# Tuning a minibinder against a Tateyamaria DUF1993 protein

The target is a DUF1993 domain-containing protein from Tateyamaria, possibly a single domain of it: MDLYDATIPPLKRLTDAVGRLLDCLDDPARLEERLAPDSFTAAEHFCVALGYVARTVMPLMGDEVPEMPMDTDPGAILALAHDMRFLLDQLDRSALDGAERRKISHVAGEAELTQTGRDYALLYALPNAQFHLTLAYATVRMAGARVGKGDLDGFHIYSPGTSLVSDTPLN

The starting design is a 73-residue minibinder: EFNIWELASFSAEELEEFIKKELKRFTYYGLYLIYALLKHMDPEIFSKPNFKNKEELLEFVRKALIELRRRRR

Predicted starting complex, target first:
């Protein structure tokens, strides 16, 4: 599987998932919730997840990543998702020519890292994009949003009222 | 639908309609990423690293799209 096929479709699905999860919210206040006092809010997690579209693609093209916005208004998050999906739709395979072995230097927290484009995308950028998307999902769900695994992954389908857990407590 | 890599296939009117109807609704960040993609495709088009506001960036992206289309026809 070449690098384009391993990165662009997953990123497109991530942008679709953000839009889908936001559409499921009956109350935008759920976006202001956080899993712990020192955690991002759900809205901030969504913003960072979308920012990983640019943080994946731009270094793979040999370009610098522009500063990511942190506008947590629900309309702003949707607009960002649309813009990121548009960018992904414009990427031709040739935009990633030479990316797989290009050395990408970046900072993760205080860590200074240098990775090949393949390792950067598959071991760092995509997993971090998914981390933030999943935490945004978990945060809004814990705050009361009626969202399930299919709303996150776009594959699973459950009948209304289906429970995946026993009525009897485990352990 | 719109594909920057196929700009040569667009009439001048089609490109202006895209700019007027679609490009204006983008966020500043989204426009900047389009600018970065265009600069990647043809580095000679853009050399300005900073933009005062979204309107200034939009005008640069508009000009870059028109010029890129012209060069590729």
């Amino acid at each position: 599987m070449d690098l384009y096929d391993a990165t662009i479709p997953p990123l497109k699905r991530l942008t679709d998932a953000v839009g889908r999860l936001l559409d499921c919210l009956d109350d935008p206040a759920r976006l202001e919730e956080r899993l712990a006092p020192d955690s991002f809010t759900a809205a901030e997690h969504f913003c960072v997840a979308l920012g990983y579209v640019a943080r994946t693609v731009m270094p793979l093209m040999g370009d610098e990543v522009p500063e990511m916005p942190m506008d947590t208004d629900p309309g702003a998050i949707l607009a960002l998702a649309h813009d990121m999906r548009f960018l992904l739709d414009q990427l031709d395979r040739s935009a990633l020519d030479g990316a797989e072995r290009r050395k990408i230097s970046h900072v993760a927290g205080e860590a200074e890292l240098t990775q090949t484009g393949r390792d950067y995308a598959l071991l760092y950028a995509l997993p971090n994009a998914q981390f933030h998307l999943t935490l945004a999902y978990a945060t809004v769900r814990m705050a009361g949003a009626r969202v399930g695994k299919g709303d996150l992954d776009g594959f699973h389908i459950y009948s209304p009222g289906t429970s995946l857990v026993s009525d009897t407590p485990l352990n | 639908e719109f594909n920057i890599w196929e700009l040569a296939s667009f009439s001048a009117e089609e490109l202006e309609e895209f700019i007027k109807k679609e490009l204006k609704r983008f966020t500043y960040y989204g426009l900047y990423l389009i600018y970065a993609l265009l600069k990647h495709m043809d580095p000679e088009i853009f050399s300005k690293p900073n933009f005062k506001n979204k309107e200034e960036l939009l005008e640069f992206v508009r000009k870059a799209l028109i010029e890129l289309r012209r060069r590729r026809r």

The target site combines hydrophobic helical residues (Met58, Met61, Leu80, Met84, Phe86, Leu87), their polar neighbors Asp83 and Gln90, and a loop running from Pro66 to Pro69. The binder meets it mainly with its N-terminal loop, helix 2 and the loop preceding that helix.

All structures here are modeled, so every effect on binding is a prediction, not a measurement. Each variant is built on and compared with the parent sequence, the best design so far.

## 1. I4L

Ile4, in the binder's N-terminal loop, rests against target Gln90 and hydrogen-bonds to it through the backbone. The I4L substitution is predicted to spare affinity, and the parent sequence stands. Leucine keeps both interactions, so the branching of this side chain probably matters little.

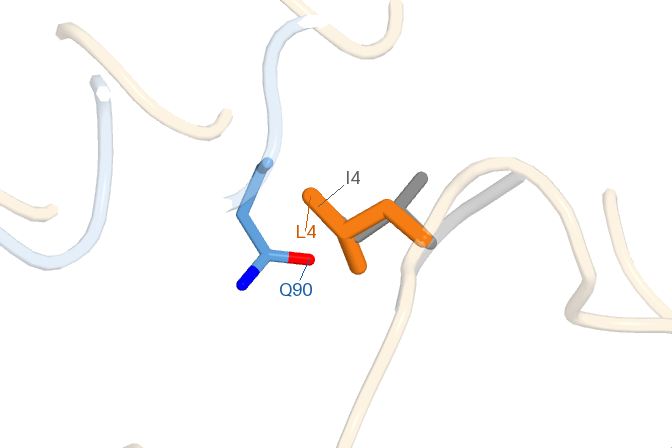
I4L beside target Gln90, with the old side chain gray, the new one orange and target residues blue. In every panel, a dashed line is a polar contact in that particular model; some don't hold up in repeat predictions, and the text doesn't count them.

## 2. R25Y and I34Y

Binder Arg25, in helix 1, grazes target His82, while Ile34 in helix 2 lies against target Phe86. Predicted binding strength seems level with the parent's, and neither substitution is kept. Tyr25 finds no steady partner and Tyr34 still meets Phe86, so the rings apparently add little.

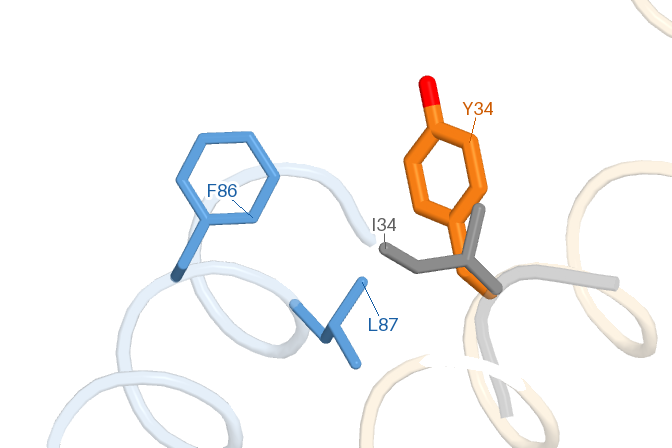
I34Y with target Phe86 and Leu87.

## 3. F2Y and I4L

Binder Phe2 leans on target Phe86, and both it and Ile4 make backbone hydrogen bonds to target Gln90. With F2Y and I4L, affinity will probably stay put, so the parent remains. Both bonds survive. Tyr2 leaves Phe86, but Leu4 reaches it and binder Arg25 forms a salt bridge with target Asp83, which may compensate.

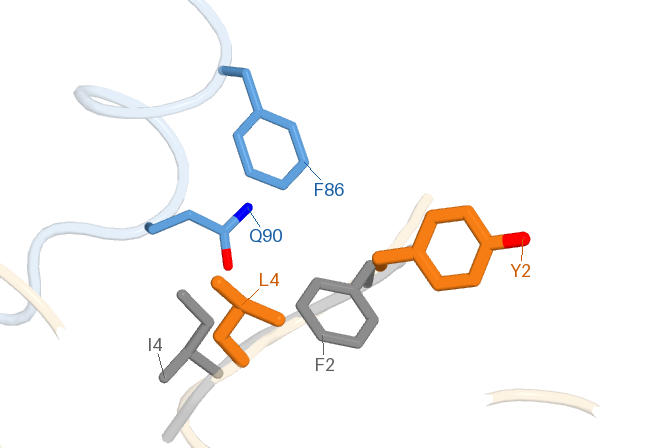
F2Y and I4L with target Phe86 and Gln90.

## 4. F2E, N3D and L37E

Three acidic side chains replace binder Phe2, which sits on target Phe86; Asn3, which brushes Gln90; and Leu37 in helix 2, which lightly touches target Met61, Leu87, Gln90 and Leu91. The substitutions severely compromise predicted affinity and are dropped. The complex cannot be modeled reliably. A carboxylate in the greasy surroundings of position 37 is a plausible cause, though any of the three could contribute.

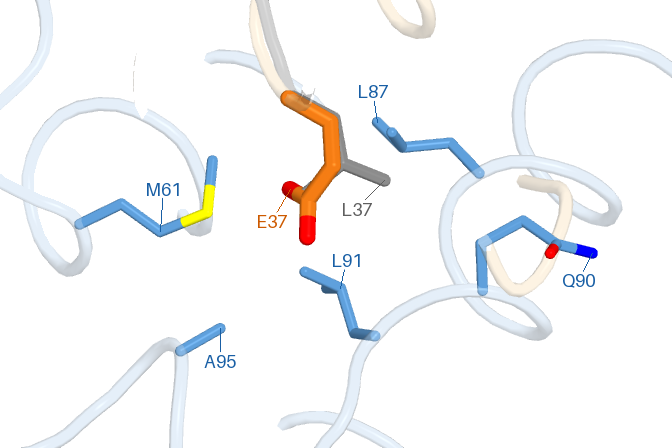
L37E, overlaid on the parent's pose, with target Met61, Leu87, Gln90, Leu91 and Ala95.

## 5. Y29E, G30R and H40F

All three positions are in binder helix 2. Tyr29 spreads across target Ala54, the Pro66 to Pro69 loop, Leu80 and Met84. Gly30 skims target Asp83, and His40 contacts target Met61 and hydrogen-bonds to its backbone. Modeled binding seems far weaker than the parent's, and the variant is discarded. No convincing pose emerges. Burying glutamate, crowding the glycine's space and removing a hydrogen bond could each be costly.

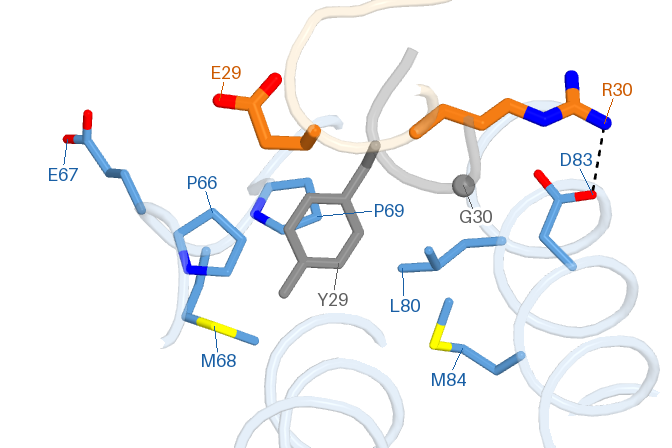
Y29E and G30R with target Pro66 to Pro69, Leu80, Asp83 and Met84.

## 6. F2V, R25F and T27S

Binder Phe2 contacts target Phe86, and Arg25 grazes His82. Thr27, in the loop before helix 2, nestles against target Ala79 and Asp83, bonding to Asp83 through backbone and side chain. With these substitutions, affinity will probably decrease, so the parent stays.

Ser27 keeps both hydrogen bonds but loses the packing. Val2 leaves Phe86, which binder Ile4 picks up, and Phe25 has no steady contact. Similar losses at positions 2 and 25 are tolerated in earlier variants, so threonine's missing methyl is a reasonable, unproven suspect.

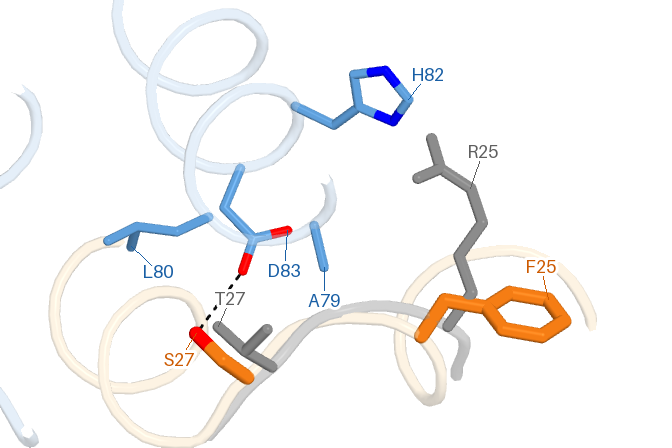
T27S and R25F with target Ala79, Leu80, His82 and Asp83.

## 7. F26L and L37W

Phe26, in the same binder loop, covers target His82, Asp83 and Phe86, while Leu37 sits loosely by target Met61 and Leu87. The pair is predicted to compromise affinity badly and is not kept. The binder's placement becomes uncertain. Leucine may be a poor stand-in for the flat ring, tryptophan may be too bulky, or both.

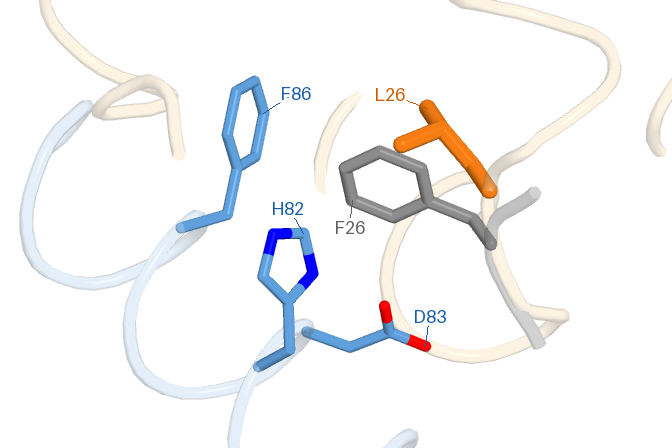
F26L, overlaid on the parent's pose, with target His82, Asp83 and Phe86.

## 8. Y32K

Tyr32, on binder helix 2, lies against target Pro66. Predicted binding strength for Y32K seems higher than the parent's, and this becomes the parent sequence. Lys32 makes no steady target contact, while binder Ile34 gains target Leu87 and Tyr29 loses Ala54. A positive charge may suit the neighborhood of target Glu67, but the contacts do not explain the gain.

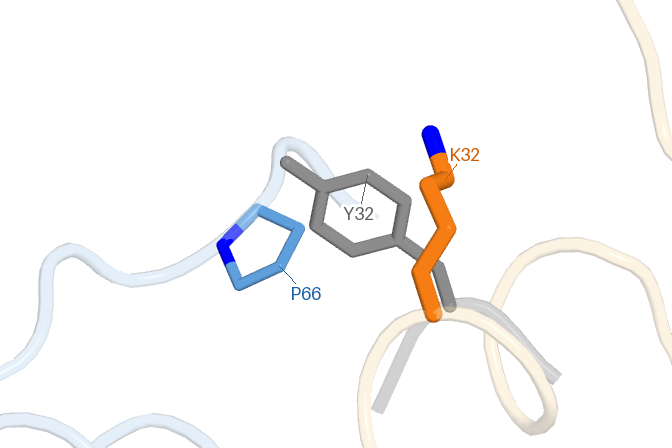
Y32K beside target Pro66.

## 9. E22N and F26Y

Glu22, in binder helix 1, has no steady target contact, and Phe26 now rests on target Asp83 and Phe86. With E22N and F26Y, affinity will probably fall sharply, so the parent is retained. Tyr26 touches the same pair and Asn22 remains unengaged, but binder Thr27 loses target Ala79. The added hydroxyl might disturb the loop, or Glu22 might support the fold; the contacts hardly account for so large a drop.

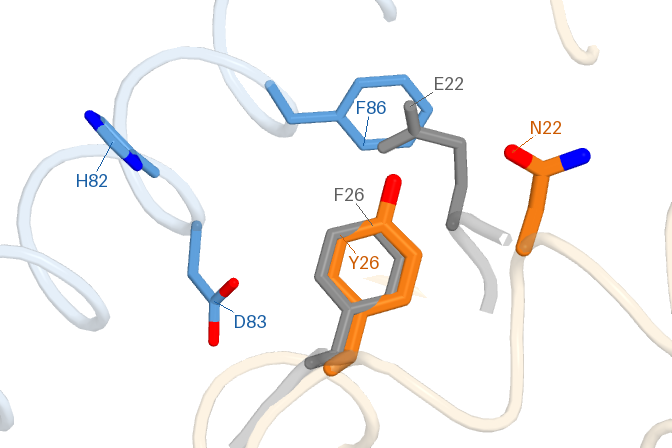
F26Y and E22N with target His82, Asp83 and Phe86.

## 10. Y29P and L33A

Binder Tyr29 spans the target's Pro66 to Pro69 loop, Leu80 and Met84, and hydrogen-bonds to the Pro66 backbone. One turn along, Leu33 contacts target Ala54, Met58, Pro66, Met84 and Leu87. The substitutions greatly boost predicted affinity, and both are carried forward.

Pro29 fits against target Met68, Pro69 and Leu80, and Ala33 against Met68 and Met84. Binder Tyr28 gains target Pro69, Lys32 hydrogen-bonds to the Glu67 backbone and Ile4 reaches Phe86, though Trp5 leaves Asp92. The smaller pair probably lets the helix seat better against the target loop, and proline is well suited to a helix's first turn. Neither can be credited alone.

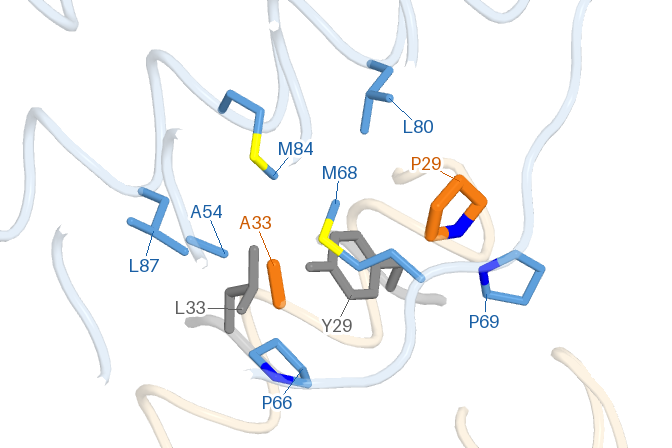
Y29P and L33A with target Ala54, Pro66, Met68, Pro69, Leu80, Met84 and Leu87.

## 11. F26M, P29W and A36D

Binder Phe26 sits on target Asp83 and Phe86, Pro29 on Met68, Pro69 and Leu80, and Ala36 of helix 2 on Met58 and Pro66. Computed binding seems far weaker than the parent's, and nothing is kept.

Met26 retains its partners, and Trp29 reaches further, to target Gly51, Ala54, Glu67 and Met84. However, binder Tyr28 loses Pro69, Lys32 loses its hydrogen bond, and Asp36 puts a charge against Met58. Bulk at 29 may undo the seating, and aspartate probably suits that nonpolar patch poorly.

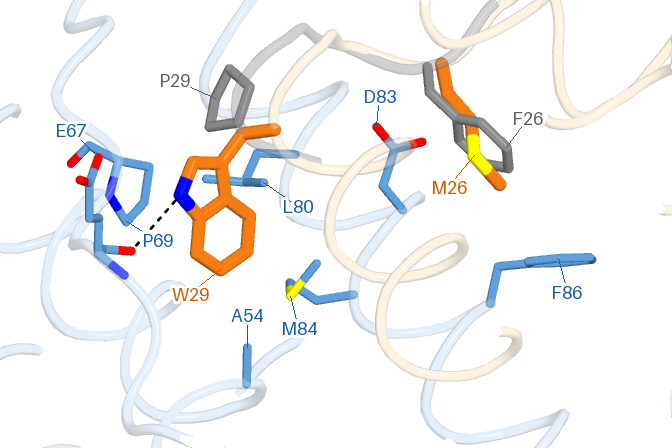
P29W and F26M with target Ala54, Glu67, Pro69, Leu80, Asp83, Met84 and Phe86.

## 12. K32Y

Binder Lys32 now touches target Pro69 and holds Glu67 by a salt bridge and a hydrogen bond to its backbone. With tyrosine restored, affinity will probably stay put, and the parent keeps lysine. The pose shifts, placing Tyr32 on target Met58 and Pro66, and binder Tyr28 on Pro66. Nonpolar packing seems to replace the polar interactions, so lysine's earlier advantage apparently depends on its neighbors.

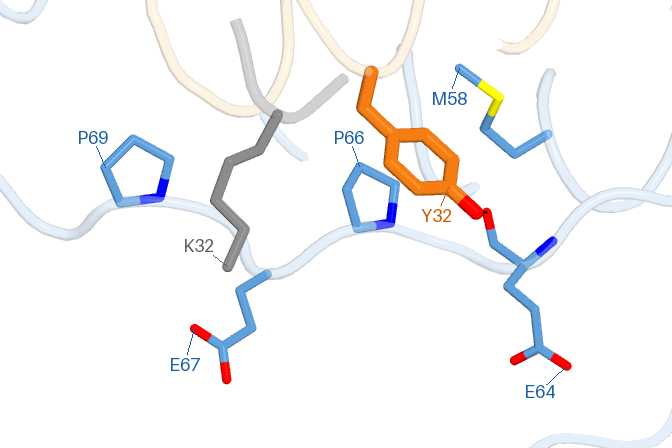
K32Y with target Met58, Glu64, Pro66, Glu67 and Pro69.

## 13. F18I and G30Y

Phe18, in binder helix 1, only brushes target Phe86, and Gly30 lies near target Leu80, Asp83 and Met84. The substitutions are predicted to compromise affinity heavily, and the parent stands. There is no dependable model of the complex. Tyrosine at 30, like arginine earlier, probably lacks room against the target helix, although F18I could also disturb the binder's fold.

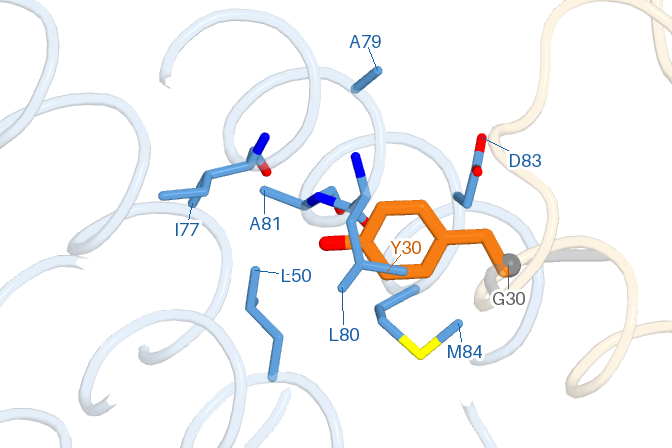
G30Y, overlaid on the parent's pose, with target Leu50, Ile77, Ala79, Leu80, Ala81, Asp83 and Met84.

## 14. E1M, I4L and M41I

Binder Glu1, at the N-terminus, and Met41, in helix 2, have no steady target contacts, while Ile4 engages target Phe86 and Gln90. Predicted binding strength seems higher than the parent's, and all three substitutions are carried forward.

Met1 settles against target Asp89, Leu4 keeps isoleucine's contacts and Ile41 remains unengaged. Binder Lys32 loses its hydrogen bond to the Glu67 backbone. Since I4L alone is neutral in the starting design, removing a negative charge near Asp89 is an attractive explanation, but M41I could help indirectly.

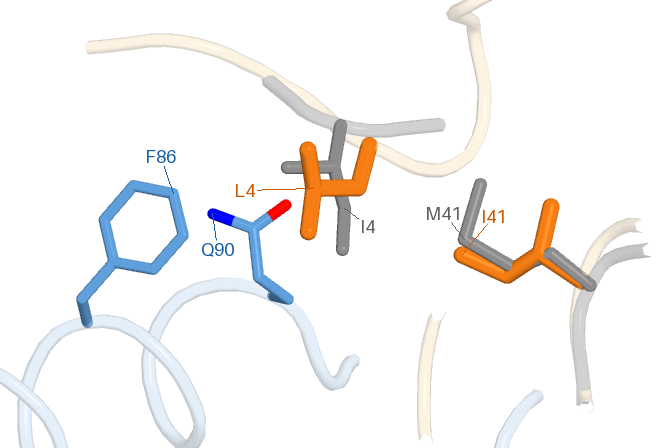
I4L and M41I with target Phe86 and Gln90.

## 15. F26I and P29A

Binder Phe26 contacts target Asp83 and Phe86, and Pro29 contacts Met68, Pro69 and Leu80. With both replaced, affinity will probably decrease steeply, so the parent stays. Ile26 loses Phe86 and Ala29 scarcely reaches proline's partners. Binder Leu4 also leaves Phe86, Tyr28 leaves Pro69, and the Lys32 salt bridge breaks. Both patches appear underfilled, despite new contacts from binder Trp5 and Phe18.

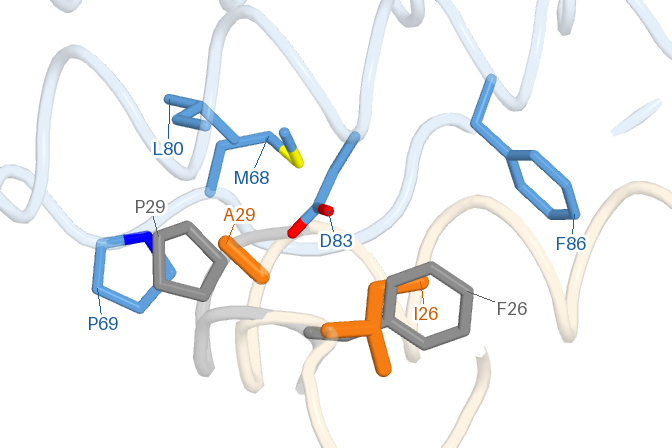
P29A and F26I with target Met68, Pro69, Leu80, Asp83 and Phe86.

## 16. L37I

Binder Leu37 now fits against target Met61, Leu87 and Gln90. The L37I substitution severely compromises predicted affinity and is rejected. Ile37 keeps Met61 and Leu87 but trades Gln90 for Met58, and binder Lys32 loses its salt bridge to target Glu67. The two side chains are isomers, so shape is the likely issue: a branch close to the backbone may shift the helix.

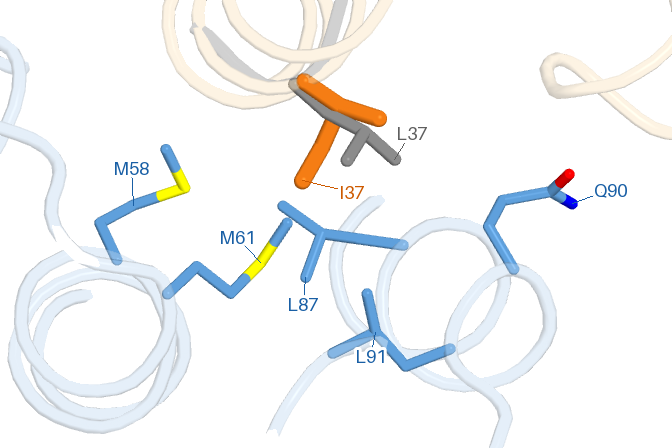
L37I with target Met58, Met61, Leu87, Gln90 and Leu91.

## What the target wants from a binder

The best design is variant 14, which carries E1M, I4L, Y29P, Y32K, L33A and M41I: MFNLWELASFSAEELEEFIKKELKRFTYPGLKAIYALLKHIDPEIFSKPNFKNKEELLEFVRKALIELRRRRR

It has a confidently modeled interface and is predicted to bind far better than the starting design.

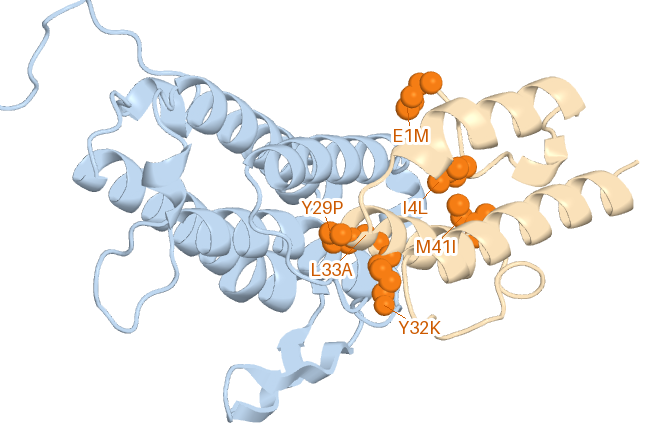
The final complex, with the target pale blue, the binder pale orange and side chains that differ from the start as orange spheres.

The predictions favor a compact, nonpolar face on binder helix 2. Pro29 and Ala33 fit around target Met68, Gly30 leaves room beside Asp83, Ile34 meets Phe86 and Leu87, and Ala36 meets Met58 and Pro66. Position 37 prefers leucine, with even isoleucine strongly disfavored.

In the preceding binder loop, the models favor Phe26 against target Phe86, and Thr27 hydrogen-bonded to Asp83. Every variant replacing Phe26 fares much worse in prediction, although each carries other substitutions too.

Polar interactions complete the interface. Binder residues 2, 4 and 5 hydrogen-bond to target Gln90, His40 bonds to Asp63, and Lys32 pairs with Glu67, though tyrosine does about as well there once Pro29 and Ala33 are present. Position 4 accepts leucine or isoleucine, and Met1 offers an uncharged contact to target Asp89.

With the caution that these changes appear only in combinations, the predictions argue against acidic side chains at binder positions 29, 36 and 37, and against bulk at 29, 30 and 37. On this surface they reward a close fit more than a larger side chain.